Antibody variants against a Streptomycetaceae deaminase-domain protein

A valine on a target strand lies amid several antibody side chains, while its backbone hydrogen-bonds to an antibody loop. It belongs to a CMP/dCMP-type deaminase domain-containing protein from Streptomycetaceae. All structures and effects of sequence changes here are computed, not measured.

Target: MIRIAFKRAIKSRCRYKVGAALVSGNRILAASANLVRNNPTVDFMHATFHAEEAVLRKVSNARGVDIYVARVDGRGRPAMAKPCERCQAALRDAGIRRIYFTVDPVTVGKMLVV

Starting antibody Fv: VH: EVQLVQSGAEVKKPGSSVKVSCKASGGTFNDYAFSWVRQAPGQGLEWMGGITPVFDMINYAQKFQGRVTITADESTSTAYMELSSLRSEDTAVYYCARDNDPEDMRTGSFLSWGQGTLVTVSS VL: NFMLTQPHSVSESPGKTVTISCTRSSGSIGSSYVYWYQQRPGSAPTTVIYRNSNRPSGVPDRFSGSIDSSSNSASLTISGLKTEDEADYYCQSLDYDTYNVVFGGGTKLTVL

Folding the sequences together gives this model.
């Protein structure tokens, strides 16, 4: 059911493949991958929209909603996807309740947004 | 209180399959990782694989790759392990285990154990 | 693919202290958490140490875990031994190269 974040990460055109999904109860509200920005300068990693930001743009209200963030490596295996501090601030401002994120093939992190 | 209750003992013929269930109570099912560990008579513990249901992340021990299938059903709060092409050396007690780590959901952090399910493979 | 080696058996008198070793064959013991499980005859395992040195609720403080980088090993120490401590003990750690869970071979503790 919550595999949609992985499905979006696999489809990302970015070097670091990240997907995100907003979930309320058992309902998926939106899902997205990280996006390549037009005319990136030198460093494609710094020139992308994070999946968290992309998925927030797809909903008008995310208050009390959970977000699921997944990253895959070159072998399609789960990899570290903990949101950066900028994304954490955006999620907090949007009223996101909890973040689940992949850490490695056997570990999932969780954090409450305060 | 976290409890893991497994399905009952089974007797199987060689070449068949077995599916063992592990029903979790207490807490939110998607906040946990689950593993399957077996123990042949007189032997030590052997990890078979695990699942983190929140992302449907599944890992199998190399020895069992291709024979084991691990799944989870959030609606019933139940994890499953299915072992196919059974042989007599698959006779063992099969345990499910779950982490209660306050910081993350980690396969290989076995803080709660089910009661075990004896699977006997005989002609 | 590392192995965790434990002594096959240890014994000690009630009231004394016993230490069970768990030696990692390759890579650093400190690169992954070590867990310890107690299994009494006919029973499911129970966890006595998690993340190297932490005790789950209900585990007596006479159980302690430690890591020794110089010998590349973990240790379970049981002080004030009681007859109910007689059990098999397993260490366990994760292999981050393969993401396989590795158990030690187990140690039978006899309390005489």
């Amino acid at each position: 059911m919550i595999r949609i974040a992985f499905k979006r990460a696999i489809k990302s055109r970015c070097r670091y493949k990240v997907g995100a999904a907003l979930v309320s109860g058992n309902r998926i509200l939106a899902a997205s991958a990280n996006l390549v920005r037009n005319n990136p300068t030198v460093d494609f990693m710094h020139a992308t929209f994070h999946a968290e930001e992309a998925v927030l743009r797809k909903v008008s209200n995310a208050r009390g909603v959970d977000i699921y963030v997944a990253r895959v490596d070159g072998r399609g295996r789960p990899a570290m996807a903990k949101p950066c501090e900028r994304c954490q601030a955006a999620l907090r401002d949007a009223g996101i309740r909890r973040i689940y994120f992949t850490v490695d093939p056997v570990t999932v992190g969780k954090m409450l947004v305060v | 209180e976290v409890q893991l209750v497994q399905s009952g003992a089974e007797v199987k013929k060689p070449g068949s399959s077995v599916k063992v269930s592990c029903k979790a109570s207490g807490g939110t099912f998607n906040d946990y990782a689950f593993s399957w560990v077996r123990q042949a008579p007189g032997q030590g513990l052997e990890w078979m694989g695990g699942i983190t249901p929140v992302f449907d992340m599944i890992n199998y021990a190399q020895k069992f790759q291709g024979r084991v299938t691990i799944t989870a059903d959030e609606s019933t709060s139940t994890a499953y392990m299915e072992l196919s092409s059974l042989r007599s050396e698959d006779t063992a007690v099969y345990y499910c285990a779950r982490d209660n780590d306050p910081e993350d959901m980690r396969t290989g952090s076995f803080l709660s154990w089910g009661q075990g399910t004896l699977v006997t493979v005989s002609s | 693919n590392f192995m965790l080696t434990q002594p096959h058996s240890v014994s000690e008198s009630p009231g004394k202290t016993v230490t069970i070793s768990c030696t990692r064959s390759s890579g650093s013991i400190g690169s992954s958490y070590v867990y310890w499980y107690q299994q009494r005859p006919g029973s499911a395992p129970t966890t006595v140490i998690y993340r190297n040195s932490n005790r789950p609720s209900g585990v007596p403080d006479r159980f302690s875990g430690s890591i020794d980088s110089s010998s590349n090993s973990a240790s379970l120490t049981i002080s004030g031994l009681k007859t109910e401590d007689e059990a098999d003990y397993y260490c366990q750690s994760l292999d981050y190269d393969t993401y396989n869970v590795v158990f030690g071979g187990g140690t039978k503790l006899t309390v005489l």

The valine is Val108. Target residues have no prefix, while H: and L: mark the antibody's heavy and light chains, each numbered sequentially. Every step modifies the incumbent, the best design so far.

H:Thr107 touches Val106 and shares a backbone hydrogen bond with it, while L:Tyr99 rests against Asp104, Pro105 and Val106. What happens with asparagine in place of H:Thr107 and histidine in place of L:Tyr99?

Prediction: The pair is expected to reduce affinity. No reliable pose emerges, though more polar side chains may suit this proline and valine poorly.

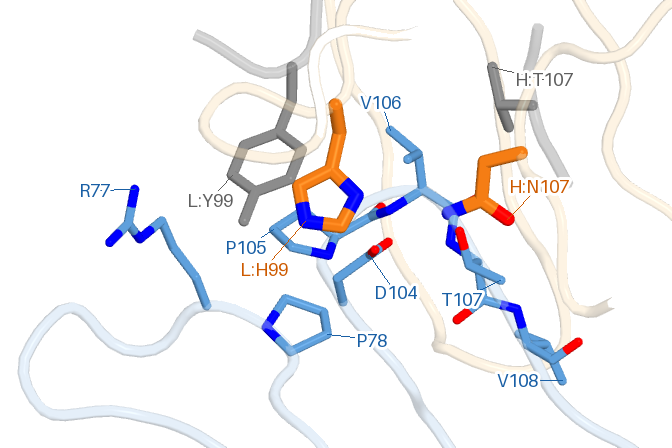
H:Asn107 and L:His99 overlaid on the incumbent's pose near Pro105 and Val106, with old side chains gray, new ones orange and target residues blue. These views use one predicted model apiece and draw its polar contacts as dashes; only those that persist from model to model count as bonds in the text.

H:Val54 touches Tyr68, Tyr100 and Val108. H:Met105 lies against Tyr100, Val108 and Lys110, and pairs backbones with Val108. How about alanine in place of H:Val54 and aspartate in place of H:Met105?

Prediction: This variant is predicted to bind worse, and its placement is uncertain. Either change could remove useful nonpolar packing.

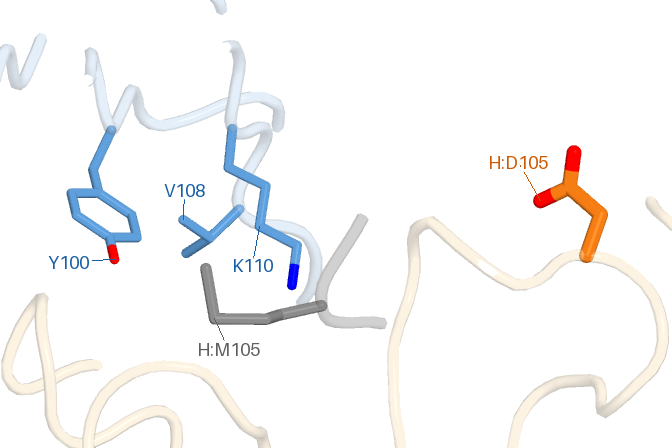
H:Asp105 overlaid on the incumbent's pose, with Tyr100, Val108 and Lys110.

H:Asn59 hydrogen-bonds to the Pro105 backbone, and H:Glu103 grazes Lys110. What follows from isoleucine in place of H:Asn59 and tyrosine in place of H:Glu103?

Prediction: Reduced affinity is expected. Losing the asparagine's hydrogen bond might matter, but there is no dependable structure, and neither change is tested alone.

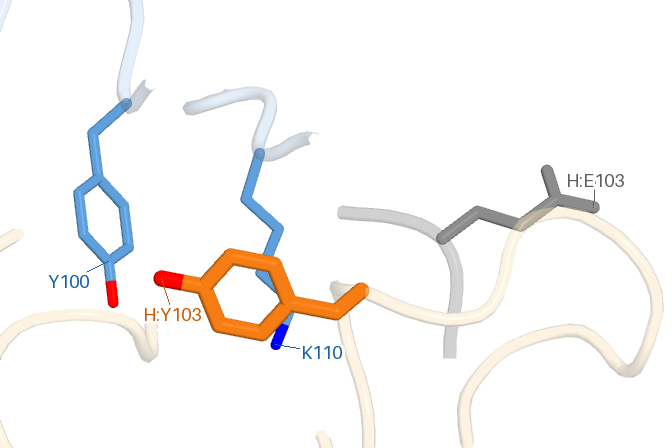
H:Tyr103 overlaid on the incumbent's pose, with Tyr100 and Lys110.

And what of glutamine in place of H:Glu103 alone, at that glancing contact with Lys110?

Prediction: The design is predicted to bind better and becomes the incumbent. H:Gln103 forms a backbone-to-backbone hydrogen bond with Lys110, perhaps because removing the charge lets this acidic loop, CDR-H3, settle closer.

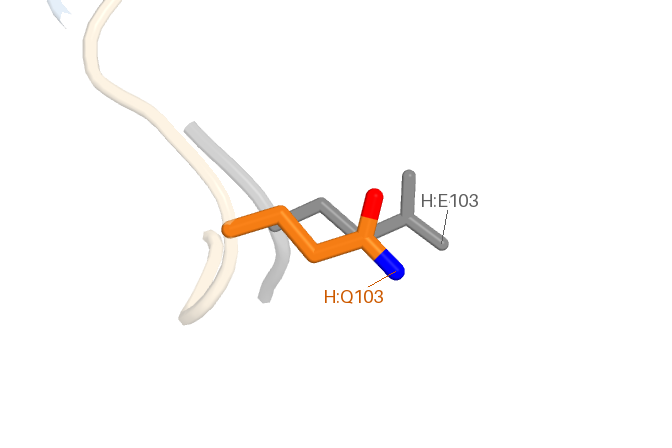
Glutamine in place of H:Glu103, with no target residue near enough to draw.

How would tryptophan in place of L:Tyr99 fare against Asp104, Pro105 and Val106?

Prediction: It is expected to reduce affinity, so tyrosine stays. The larger ring touches the same three residues, leaving the result unexplained.

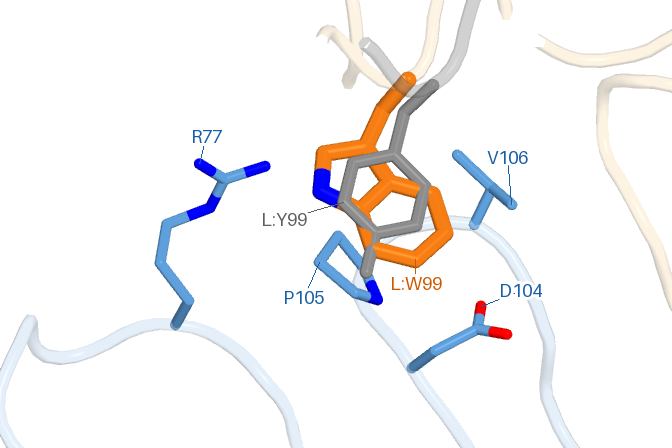
Tryptophan in place of L:Tyr99, beside Asp104, Pro105 and Val106.

H:Gln103 and H:Met105 pair backbones with Lys110 and Val108, respectively, and the methionine also reaches Tyr100. What does valine in place of each do?

Prediction: The variant is predicted to bind far worse, with no trustworthy pose. Short, branched valines may lose methionine's reach or distort the loop, and this step cannot separate their effects.

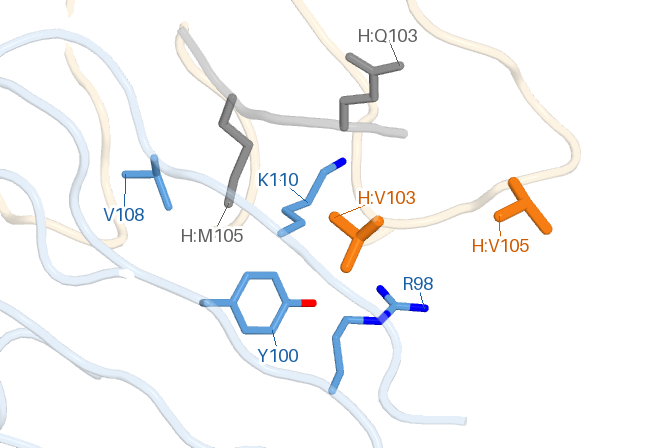
H:Val103 and H:Val105 overlaid on the incumbent's pose, with Tyr100, Val108 and Lys110.

In CDR-H2, H:Met57 nestles among Pro78, Pro105, Val106 and Val108. What about lysine in place of H:Met57?

Prediction: This change is expected to reduce affinity sharply. Its contacts are uncertain, but burying a charge among prolines and valines is probably costly.

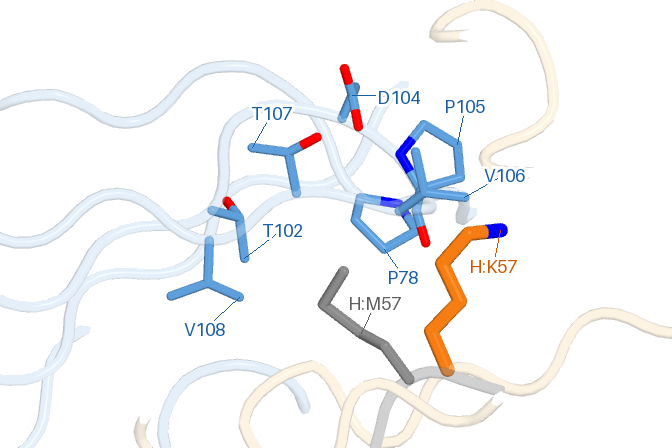
H:Lys57 overlaid on the incumbent's pose, with Pro78, Pro105, Val106 and Val108.

The backbone of H:Asp101 hydrogen-bonds to Lys110, while L:Tyr96 only brushes Asp104 and Val106. What comes of serine in place of H:Asp101 and aspartate in place of L:Tyr96?

Prediction: Far worse binding is predicted, without a reliable arrangement. The old contacts hardly explain so large an effect, though altered loop shape or repulsion from Asp104 might.

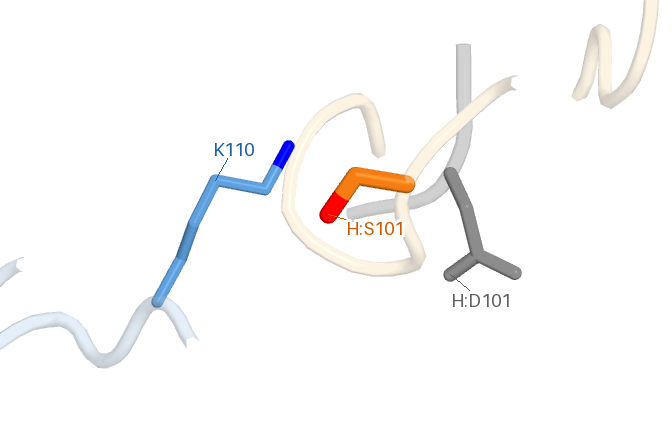
H:Ser101 overlaid on the incumbent's pose, with Lys110.

Back among the prolines and valines, how does leucine in place of H:Met57 compare?

Prediction: It is predicted to bind about equally well, and methionine stays. Leucine keeps only the Pro78 contact, while H:Val54 gains packing against Tyr100. Unlike lysine, it presumably preserves the nonpolar character this patch needs.

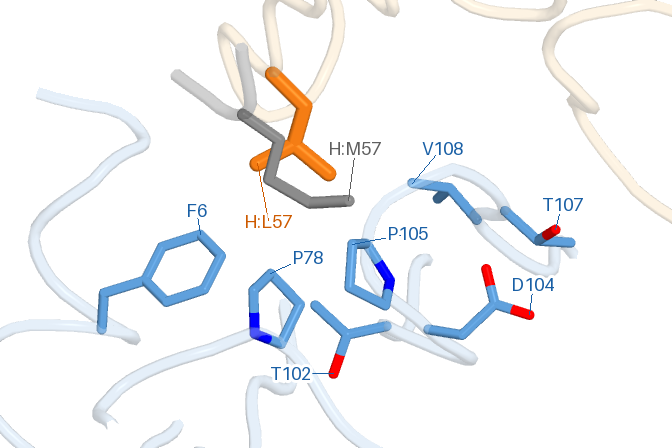
Leucine in place of H:Met57, with Pro78, Pro105 and Val108.

H:Thr107 still meets Val106 through both packing and a backbone bond. What would arginine in place of H:Thr107 do?

Prediction: Arginine is expected to reduce affinity greatly. No convincing pose results, and a long, charged side chain plausibly fits badly beside the valine.

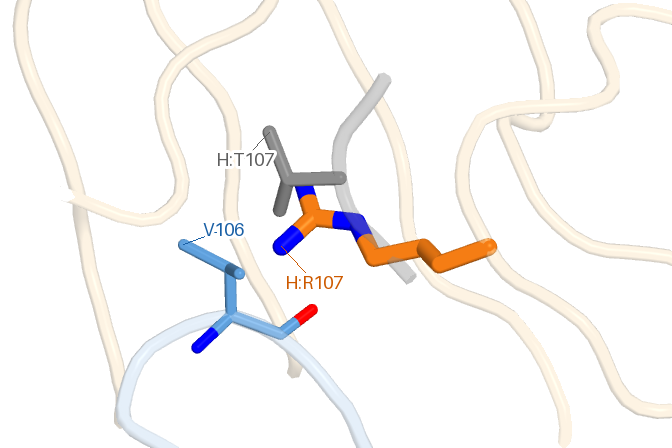
H:Arg107 overlaid on the incumbent's pose, with Val106.

H:Asp104 leans on the target's Thr107. Does glutamate in place of H:Asp104 make a difference?

Prediction: It is expected to enhance affinity and is carried forward. Glutamate touches the same threonine, while H:Thr107 loses its packing against Val106. Extra reach may help, but the contacts do not explain the gain.

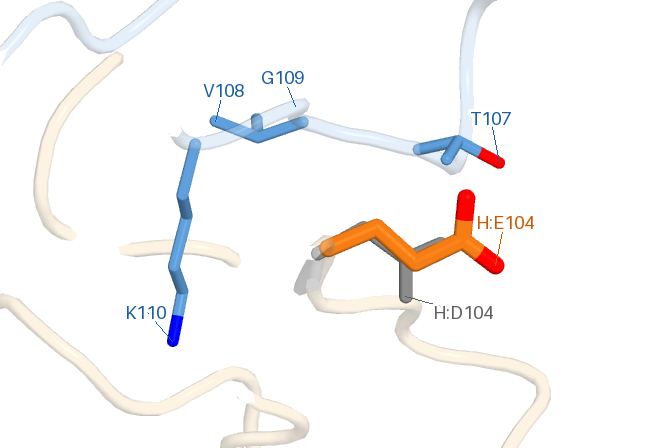
Glutamate in place of H:Asp104, with target residues Thr107 through Lys110.

H:Thr107 now holds Val106 only through the backbone. What happens with leucine in place of H:Thr107?

Prediction: This design is predicted to bind worse. Leucine keeps the bond and restores packing against Val106, but H:Phe55 loses contact with Ala70. Its shape may shift how the antibody sits.

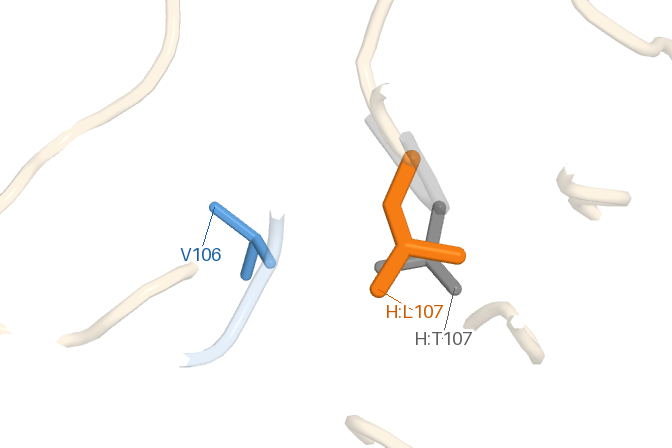
Leucine in place of H:Thr107, beside Val106.

H:Thr52 touches Val108, and H:Thr107 retains its bond to Val106. What about isoleucine in place of both threonines?

Prediction: Together they are expected to enhance affinity, giving a new incumbent. H:Ile52 touches Thr107 and Val108, and H:Ile107 adds packing to the Val106 bond. H:Phe55 loses packing against Phe101, as does H:Arg106 against Thr107. Isoleucine keeps threonine's beta branching while adding nonpolar surface, a plausible benefit, though neither change can be credited alone.

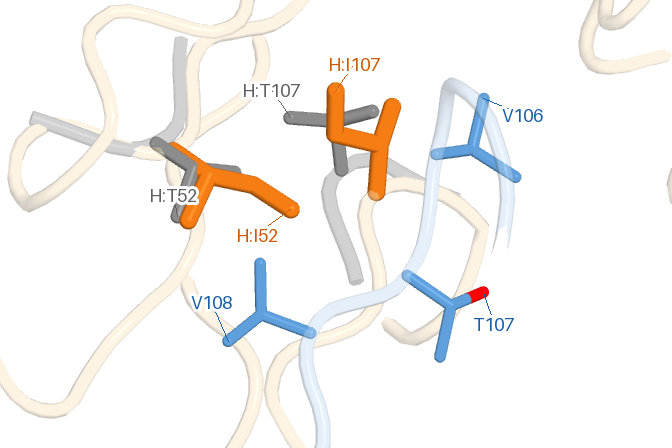
Isoleucine in place of H:Thr52 and H:Thr107, with the target's Val106, Thr107 and Val108.

With H:Ile52 spanning Thr107 and Val108, what does serine in place of that isoleucine do?

Prediction: The variant is predicted to bind worse, so isoleucine stays. Serine scarcely reaches Val108. H:Val54 trades Ile2 for Tyr100 and Val108, and H:Phe55 regains Phe101, apparently without making up for the lost bulk.

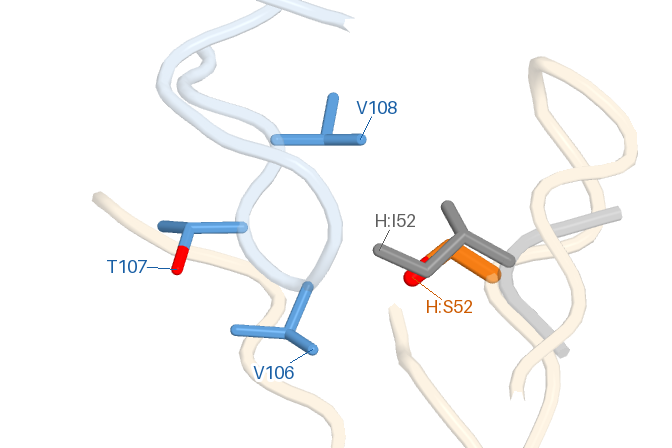
Serine in place of H:Ile52, with the target's Val106, Thr107 and Val108.

The best design of the series carries H:Ile52, H:Gln103, H:Glu104 and H:Ile107. It is predicted to bind far better than the start, with moderate confidence in its modelled interface.

Final Fv: VH: EVQLVQSGAEVKKPGSSVKVSCKASGGTFNDYAFSWVRQAPGQGLEWMGGIIPVFDMINYAQKFQGRVTITADESTSTAYMELSSLRSEDTAVYYCARDNDPQEMRIGSFLSWGQGTLVTVSS VL: NFMLTQPHSVSESPGKTVTISCTRSSGSIGSSYVYWYQQRPGSAPTTVIYRNSNRPSGVPDRFSGSIDSSSNSASLTISGLKTEDEADYYCQSLDYDTYNVVFGGGTKLTVL

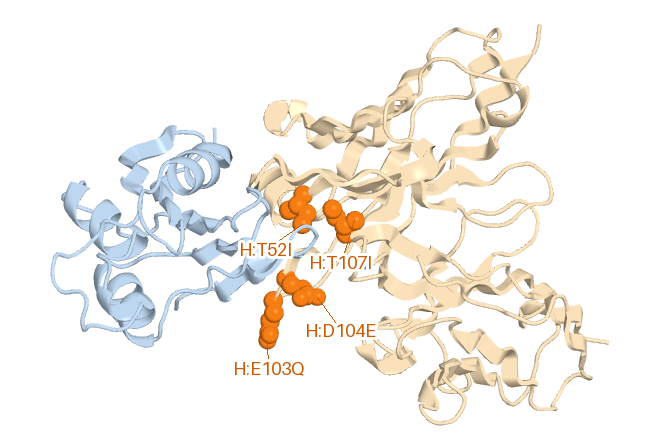
The final complex, with the target pale blue, the antibody pale orange and side chains differing from the start as orange spheres.

What, then, does this target want? The predictions favor backbone pairing from H:Gln103, H:Met105 and H:Ile107 to Lys110, Val108 and Val106, surrounded by nonpolar packing. H:Ile52, H:Phe55 and H:Met105 cover Val108, H:Val54 meets Tyr68, and L:Tyr99 covers Pro105 and Val106. H:Asp31 and H:Asp56 form salt bridges with Arg98 and Arg3, although they, like H:Phe55, are never varied.

The favored side chains are isoleucines together at H:52 and H:107, methionine or leucine at H:57, glutamine at H:103, glutamate at H:104 and tyrosine at L:99. The predictions argue against positive charge at H:57 or H:107, serine at H:52, leucine at H:107 and tryptophan at L:99. Replacing H:Met105 with shorter residues also looks unfavorable, though that evidence comes only from paired changes.